# Side-chain changes in a minibinder against a YCII-related domain-containing protein

## The starting interface

The starting design is a helical minibinder of 69 residues, and its target is a YCII-related domain-containing protein. All structures and effects on binding described here are computed, not measured.

Target sequence: MRYMLILHADEVAGAAIPPEQMKAAMDQMGAYAQALEKAGAFIATEALDFAAKGSLVSVRDGETQVQDGPFVESREQFGGYFIIEAANEDEARQWAARCPAAFWGTIEVRRIRDRSEY

Starting binder sequence: MEELEERLEKLSDEELERIAARLLELIKEAYSEIFSKGPNASEAEWDRLGRLIQTDFAVMRILVRRRRQ

Structure prediction before any mutation:
């Protein structure tokens, strides 16, 4: 089964991190990706730019509306993800607890629906 | 790190799970200490954290592999 690990982090605190500490954190995230690969659990990962730099697009009464992000007013914002293969949600949560980002933010664990479920 | 992984491979699932639980506690404590110090956290503290993390990843990889067999 596939699970999305949705990484939420405090972007203000992240922007304040000294470059050498940011490098150490990124090296740990790379090691995590390698651990997933060695276990046969890795599918994909991406890091996003800050939520405030993003755009929100909606259509109301045929009119396109564009606003700056973030979508929600929260201390922690969606900043990246992993997609993993796990036998069940408990294994997916075990992987989430080992993601370095879980220690400075929050990992939201969501099962990816199989196409046959649509 | 290869020698450590070979020794971990000889342990039972129960032993590995106990080690992983203890490692996770130590990792949580190490992050808390490092983040409370901010820029003042030492290179040695970051290095120790890295070693704990690598050991925990090795334990997790073994447990996941065994569940799939």
């Amino acid at each position: 089964m596939r699970y999305m690990l949705i990484l939420h982090a405090d972007e203000v605190a992240g922007a304040a991190i000294p470059p050498e500490q940011m490098k150490a954190a990124m090296d740990q995230m790379g090691a995590y990706a390698q651990a997933l690969e060695k276990a046969g659990a890795f599918i994909a990962t991406e890091a996003l730019d800050f939520a405030a730099k993003g755009s929100l697009v909606s259509v109301r009464d045929g009119e396109t509306q564009v606003q700056d992000g973030p979508f929600v007013e929260s201390r922690e914002q969606f900043g990246g993800y992993f997609i993993i293969e796990a036998a069940n949600e408990d294994e997916a949560r075990q992987w989430a607890a080992r993601c370095p980002a879980a220690f400075w933010g929050t990992i939201e664990v969501r099962r990816i629906r199989d196409r046959s479920e649509y | 790190m290869e020698e450590l992984e070979e020794r971990l491979e000889k342990l039972s699932d129960e032993e590995l799970e106990r080690i992983a639980a203890r490692l996770l506690e130590l990792i949580k404590e190490a992050y808390s200490e490092i983040f409370s110090k901010g820029p003042n956290a030492s290179e040695a503290e970051w290095d120790r954290l890295g070693r704990l993390i690598q050991t925990d990843f090795a334990v997790m990889r073994i447990l996941v592999r065994r569940r799939r067999q």

The binder meets a largely helical face of the target with its second and third helices. On helix 2, I27, K28, Y31 and F35 gather around the target's F103 and W104. The following loop reaches the target's P18 and Q21. Helix 3 runs from W46, beside the target's Q21 and A24, through F57, M60 and V64, to R67 and R68, which pair with the target's E91. Each variant changes the binder and is compared with the best design so far.

## Helix 2 and the target's aromatic patch

Applied to this binder, Y31L is predicted to be strongly detrimental to binding the target. The tyrosine lies against the target's F103 and W104 and forms a hydrogen bond with its Q28. With leucine, the binder cannot be placed reliably on the target, so no new contacts can be described. Leucine is hydrophobic but shorter, with neither ring nor hydroxyl, which suggests that hydrophobicity alone is not enough here.

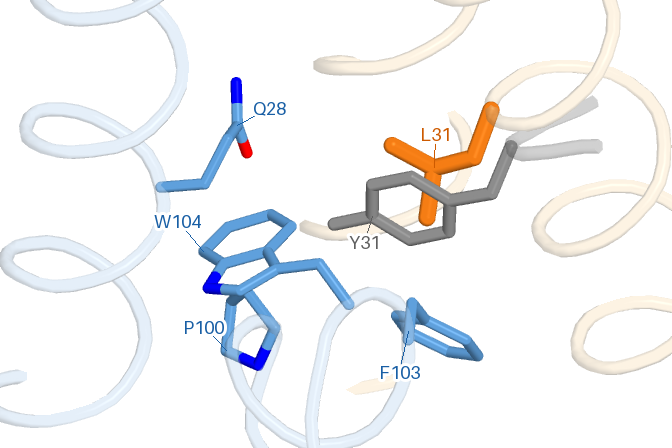
Y31L, with the old side chain in gray, the new one in orange and the target's Q28, P100, F103 and W104 in blue. These views use one predicted model apiece and draw its polar contacts as dashes; a bond that most other predictions lack is treated as absent in the text.

With I27M, the modelled hold of the binder on the target is essentially unchanged. Methionine rests against the target's F103 as isoleucine does, so the site appears to accept either hydrophobic shape. Nearby, the binder's A20 gains a backbone hydrogen bond to the target's R98, and its L24 meets the target's A97, without a net benefit. I27 is retained.

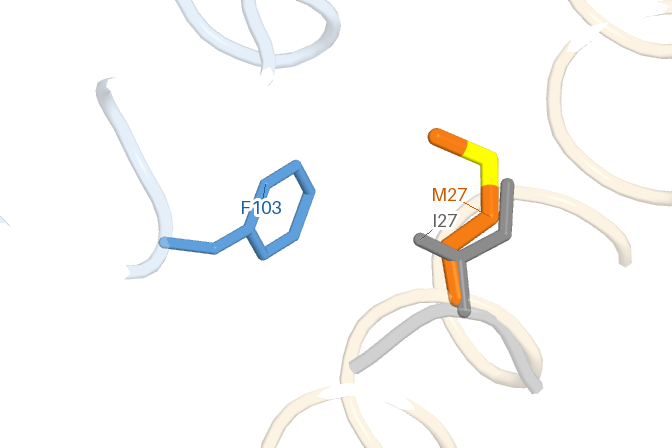
I27M beside the target's F103.

## Helix 3 and the surface around the target's E91 and W95

The next variant, R67I, is predicted to diminish binding. The arginine forms a salt bridge with the target's E91 and a hydrogen bond with its Q94, whereas isoleucine only grazes A87 and E91. A short, nonpolar side chain can replace neither bond, which probably explains the loss. The binder's R61 also leaves the like-charged K38 of the target, but any relief does not compensate.

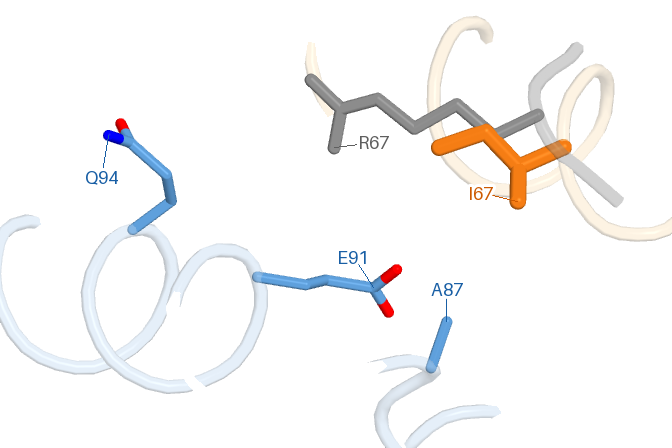
R67I with the target's A87, E91 and Q94.

In this binder, M60K is predicted to be highly detrimental to binding. Methionine fits against the target's Q94, W95 and R98, and the lysine variant yields no dependable bound arrangement. The two side chains are similarly long and flexible, so charge is the likely cause: lysine would bring a positive group into a sheltered site next to the target's R98.

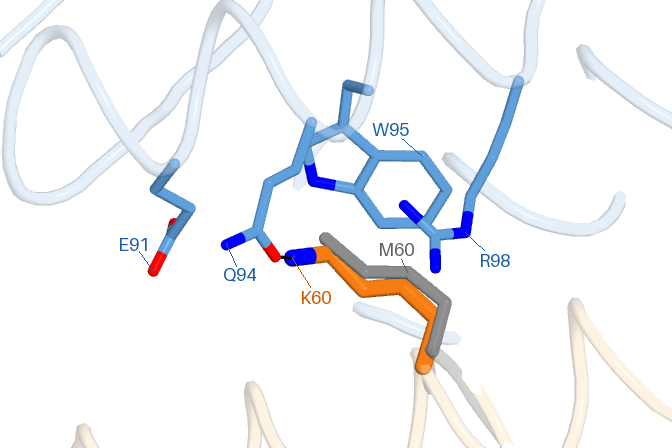
M60K with the target's E91, Q94, W95 and R98.

With R65Q, the computed hold on the target tightens. The arginine has no lasting contact with the target, while glutamine forms a hydrogen bond with the backbone of the target's K38. The change also removes a positive charge near that lysine, and both effects may contribute. Although the binder's K28 eases away from the target's F103, this becomes the best design so far, and Q65 is carried forward.

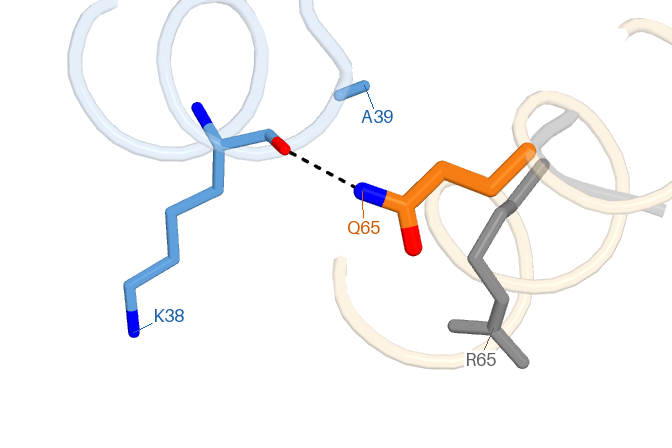
R65Q with the target's K38 and A39.

## The binder's loop and the two ends of the interface

Here P39A is examined, and predicted binding is largely unaffected by it. The loop proline leans on the target's P18, whereas alanine only brushes P18 and Q21. This peripheral contact seems to contribute little. The change is not adopted.

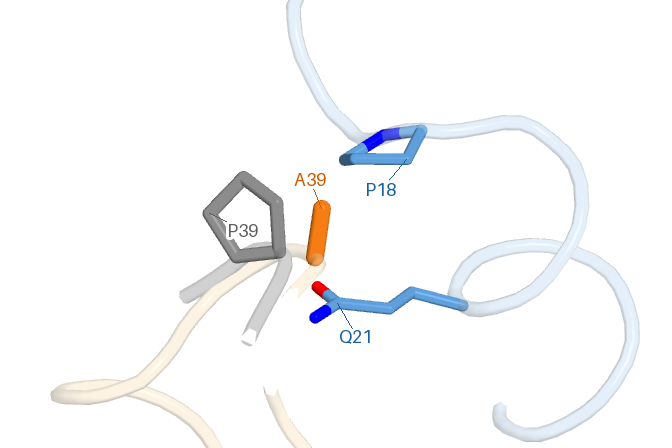
P39A with the target's P18 and Q21.

Applied together, K28I+R68Y are predicted to be strongly detrimental to binding. On helix 2, isoleucine turns the lysine's marginal contact with the target's F103 into closer packing. At the end of helix 3, R68 donates hydrogen bonds to the backbone of the target's A39, G40 and E85, while tyrosine merely skims E85, A87 and E91. Arginine suits a cluster of backbone carbonyls, so losing those bonds is a plausible cause, although neither change is tested alone.

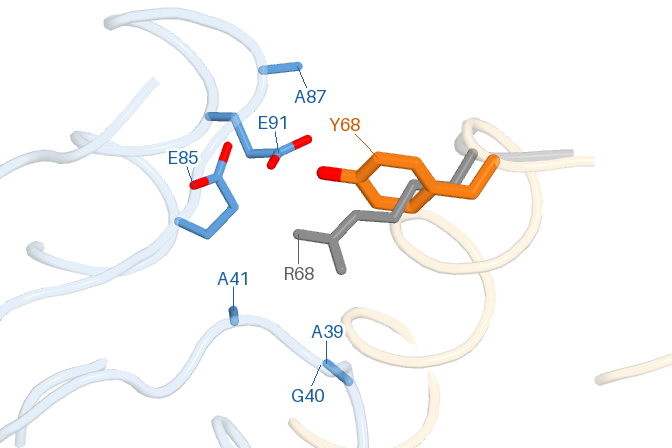
R68Y with the target's A39, G40, A41, E85, A87 and E91.

With F35R+G50I, the predicted hold on the target loosens. R35 keeps the phenylalanine's contact with the target's W104 and adds a hydrogen bond to the backbone of F103. I50 comes lightly against the target's Q28, where glycine makes no persistent contact. Since contacts are gained, they do not explain the result. An aromatic ring may suit W104 better, or isoleucine may fit poorly at position 50, and this variant cannot separate the two.

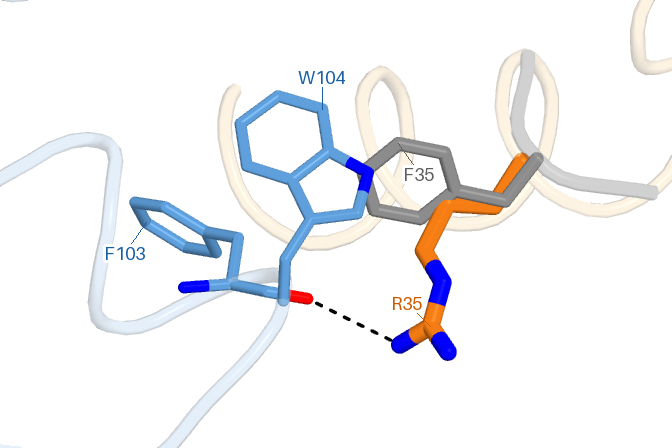
F35R with the target's F103 and W104.

Binding is also expected to be diminished by V64R. Valine sits against the target's E91 and W95. Arginine instead reaches A39 and A41, forms salt bridges with E85 and E91, and bonds to the backbone of A39, G40 and E85. However, the W95 contact disappears, and the binder's I53, Q65 and R68 lose their contacts with the target's Q28, K38 and G40, respectively. The new arginine appears to give up hydrophobic packing while competing for a site that R68 already serves.

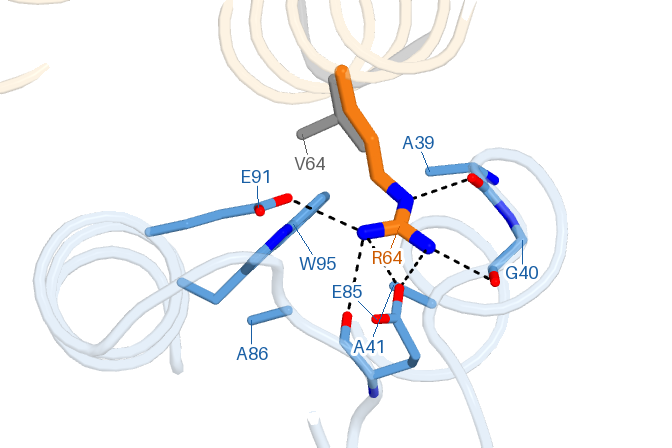
V64R with the target's A39, G40, A41, E85, E91 and W95.

## Helix 3 along the target's Q28 to A35

Applied to this binder, G50N+I53S is predicted to be beneficial for binding. N50 makes slight contact with the target's Q28, and S53 touches that residue much more lightly than isoleucine does. The larger shifts are among their neighbors: the binder's L49 now lies against Q28, W46 moves from the target's Q21 to A25, and F57 loses contact with R98. A smaller side chain at 53 may let the helix settle differently, and polar residues may suit the glutamine, but neither change can be credited alone. Both are carried forward with Q65 in the best design so far.

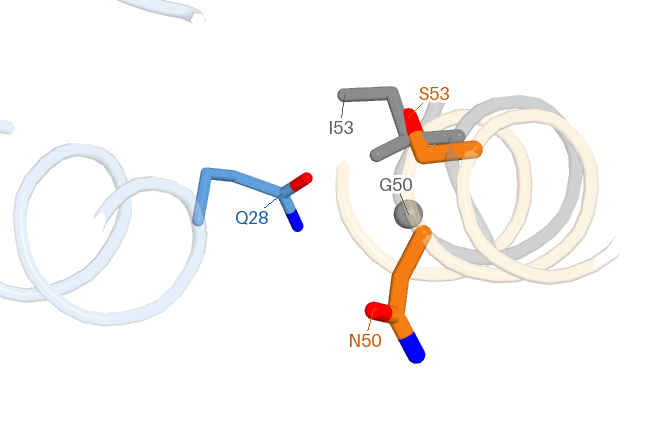
G50N+I53S around the target's Q28.

With E43K+F57N, the modelled hold on the target weakens. Position 43 stays clear of the target as either glutamate or lysine. F57 spans the target's A31, Y32 and A35, of which asparagine reaches only A35. The binder's N50 gains a hydrogen bond to the target's Q28, but this does not make up the difference. The missing ring is the likelier cause, though the pair does not establish it.

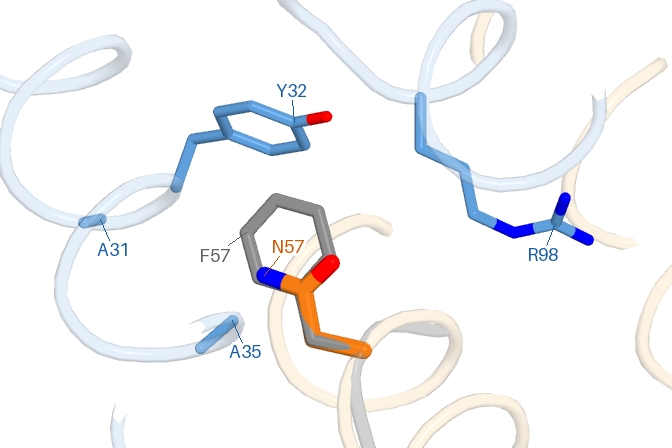
F57N with the target's A31, Y32, A35 and R98.

Here F57N+M60Y is examined, and predicted binding is greatly diminished. N57 again keeps only the target's A35, while Y60 meets the same Q94, W95 and R98 as methionine. The effects extend to helix 2, where Y31 leaves the target's P100 and bonds to its Q28, and F35 gains contact with F103. W46 returns from the target's A25 to Q21. These shifts suggest that the binder sits differently across the whole interface.

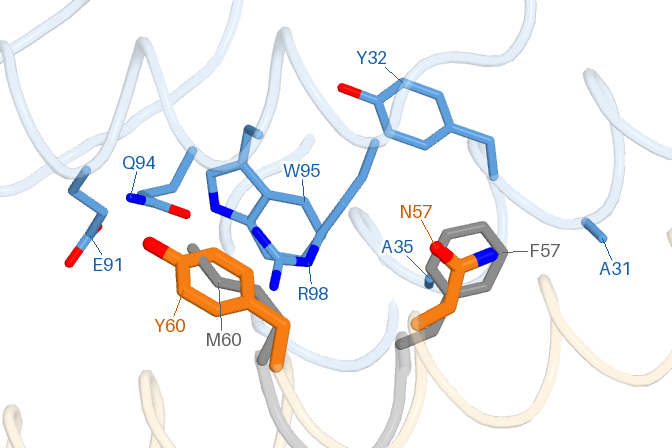
F57N+M60Y with the target's A31, Y32, A35, Q94, W95 and R98.

On its own, F57N is predicted to be detrimental to binding. Contact with the target's A31 and Y32 is again lost, and a hydrogen bond from the binder's N50 to the target's Q28 again fails to compensate. This change is therefore sufficient for a loss without E43K. A small polar amide is probably a poor cover for a surface of alanine methyl groups and a tyrosine ring.

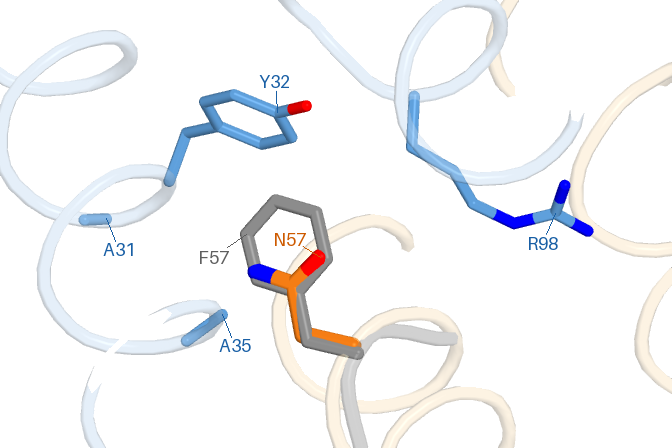
F57N alone, with the target's A31, Y32, A35 and R98.

With M60Y alone, the computed hold on the target loosens. Tyrosine keeps the contacts with the target's Q94, W95 and R98, so the local contacts offer no explanation. The binder's Y31 again trades the target's P100 for Q28, hinting that a rigid ring at 60 displaces the binder where flexible methionine adapts. F57N and M60Y thus each carry a predicted cost, and the pair costs more than either.

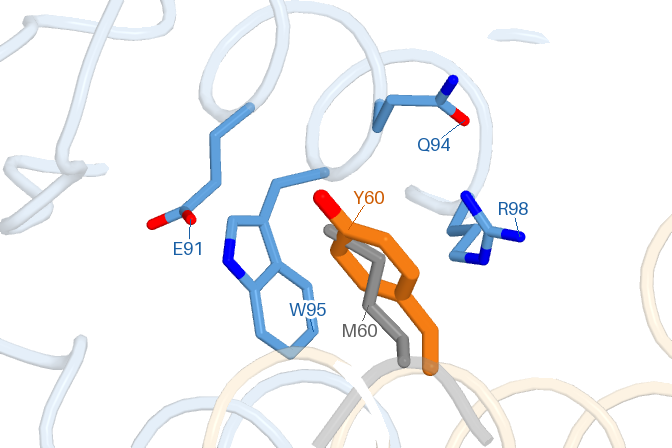
M60Y with the target's E91, Q94, W95 and R98.

## The flanks of helices 2 and 3

The variant L24V+K28R leaves predicted binding about the same. Leucine makes only glancing contact with the target's A97, R98 and F103, and the shorter valine withdraws from them. R28 grazes the target's F103 just as lysine does. Conservative changes seem to be tolerated at this margin, and neither is adopted.

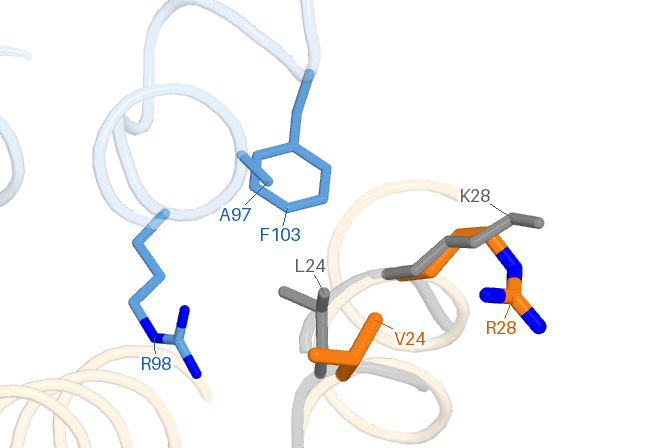
L24V+K28R with the target's A97, R98 and F103.

Applied to this binder, E14A is predicted to be neutral for binding. Position 14 lies early in helix 2, where neither glutamate nor alanine engages the target. The binder's F35 and W46 gain contacts with the target's F103 and Q21, respectively, but with no clear effect. E14 is retained.

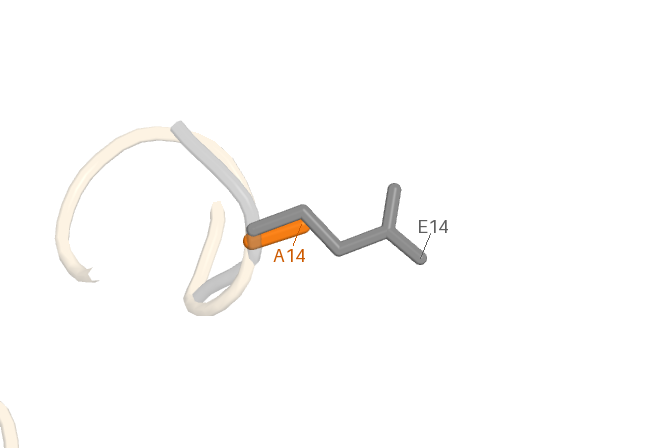
E14A, with no target residue close enough to be drawn.

With F57N+R61M, the predicted hold on the target loosens. Methionine lies against the target's K38 and A39 as arginine does, while N57 once more loses A31 and Y32. Removing a positive charge beside K38 might be expected to help, but it does not rescue the design. The result resembles that of F57N alone and leaves the separate effect of R61M unresolved.

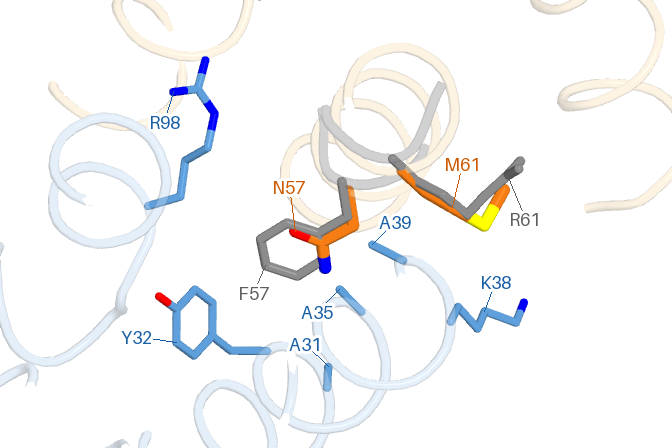
F57N+R61M with the target's A31, Y32, A35, K38, A39 and R98.

## The final interface

The best design overall carries G50N+I53S+R65Q. It is predicted to bind far better than the starting design, and its interface is modelled with confidence.

Final binder sequence: MEELEERLEKLSDEELERIAARLLELIKEAYSEIFSKGPNASEAEWDRLNRLSQTDFAVMRILVQRRRQ

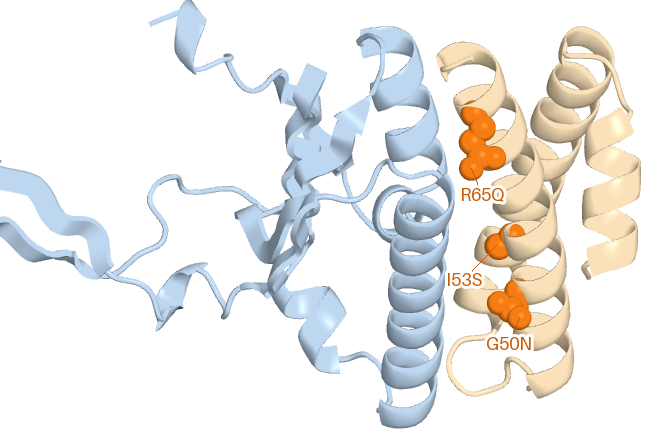
The final complex, with the target in pale blue, the binder in pale orange and the side chains that differ from the start as orange spheres.

The predictions favor a hydrophobic center with closely matched shapes. The binder's Y31 covers the target's P100 and F103, F57 covers A31, Y32 and A35, and the flexible, uncharged M60 fits among Q94, W95 and R98. The compact V64 suits the target's W95. F35 on the target's W104 is also worth keeping, on less direct evidence, while position 27 accepts isoleucine or methionine.

Around this center, the predictions favor polar side chains with specific partners: R67 for the target's E91, neutral Q65 for the backbone of K38, and probably R68 for the backbone around A39. Near the target's Q28, they favor the small polar pair N50 and S53. The binder's D56 maintains a salt bridge with the target's R98, but it is untested. Positions 14 and 39, and conservative changes at 24 and 28, appear to matter little.

The predictions disfavor replacing the rings at 31 and 57 with smaller side chains, placing lysine or tyrosine at 60, and removing the charge at 67. They also disfavor arginine at 64, where additional polar bonds come at the expense of existing contacts.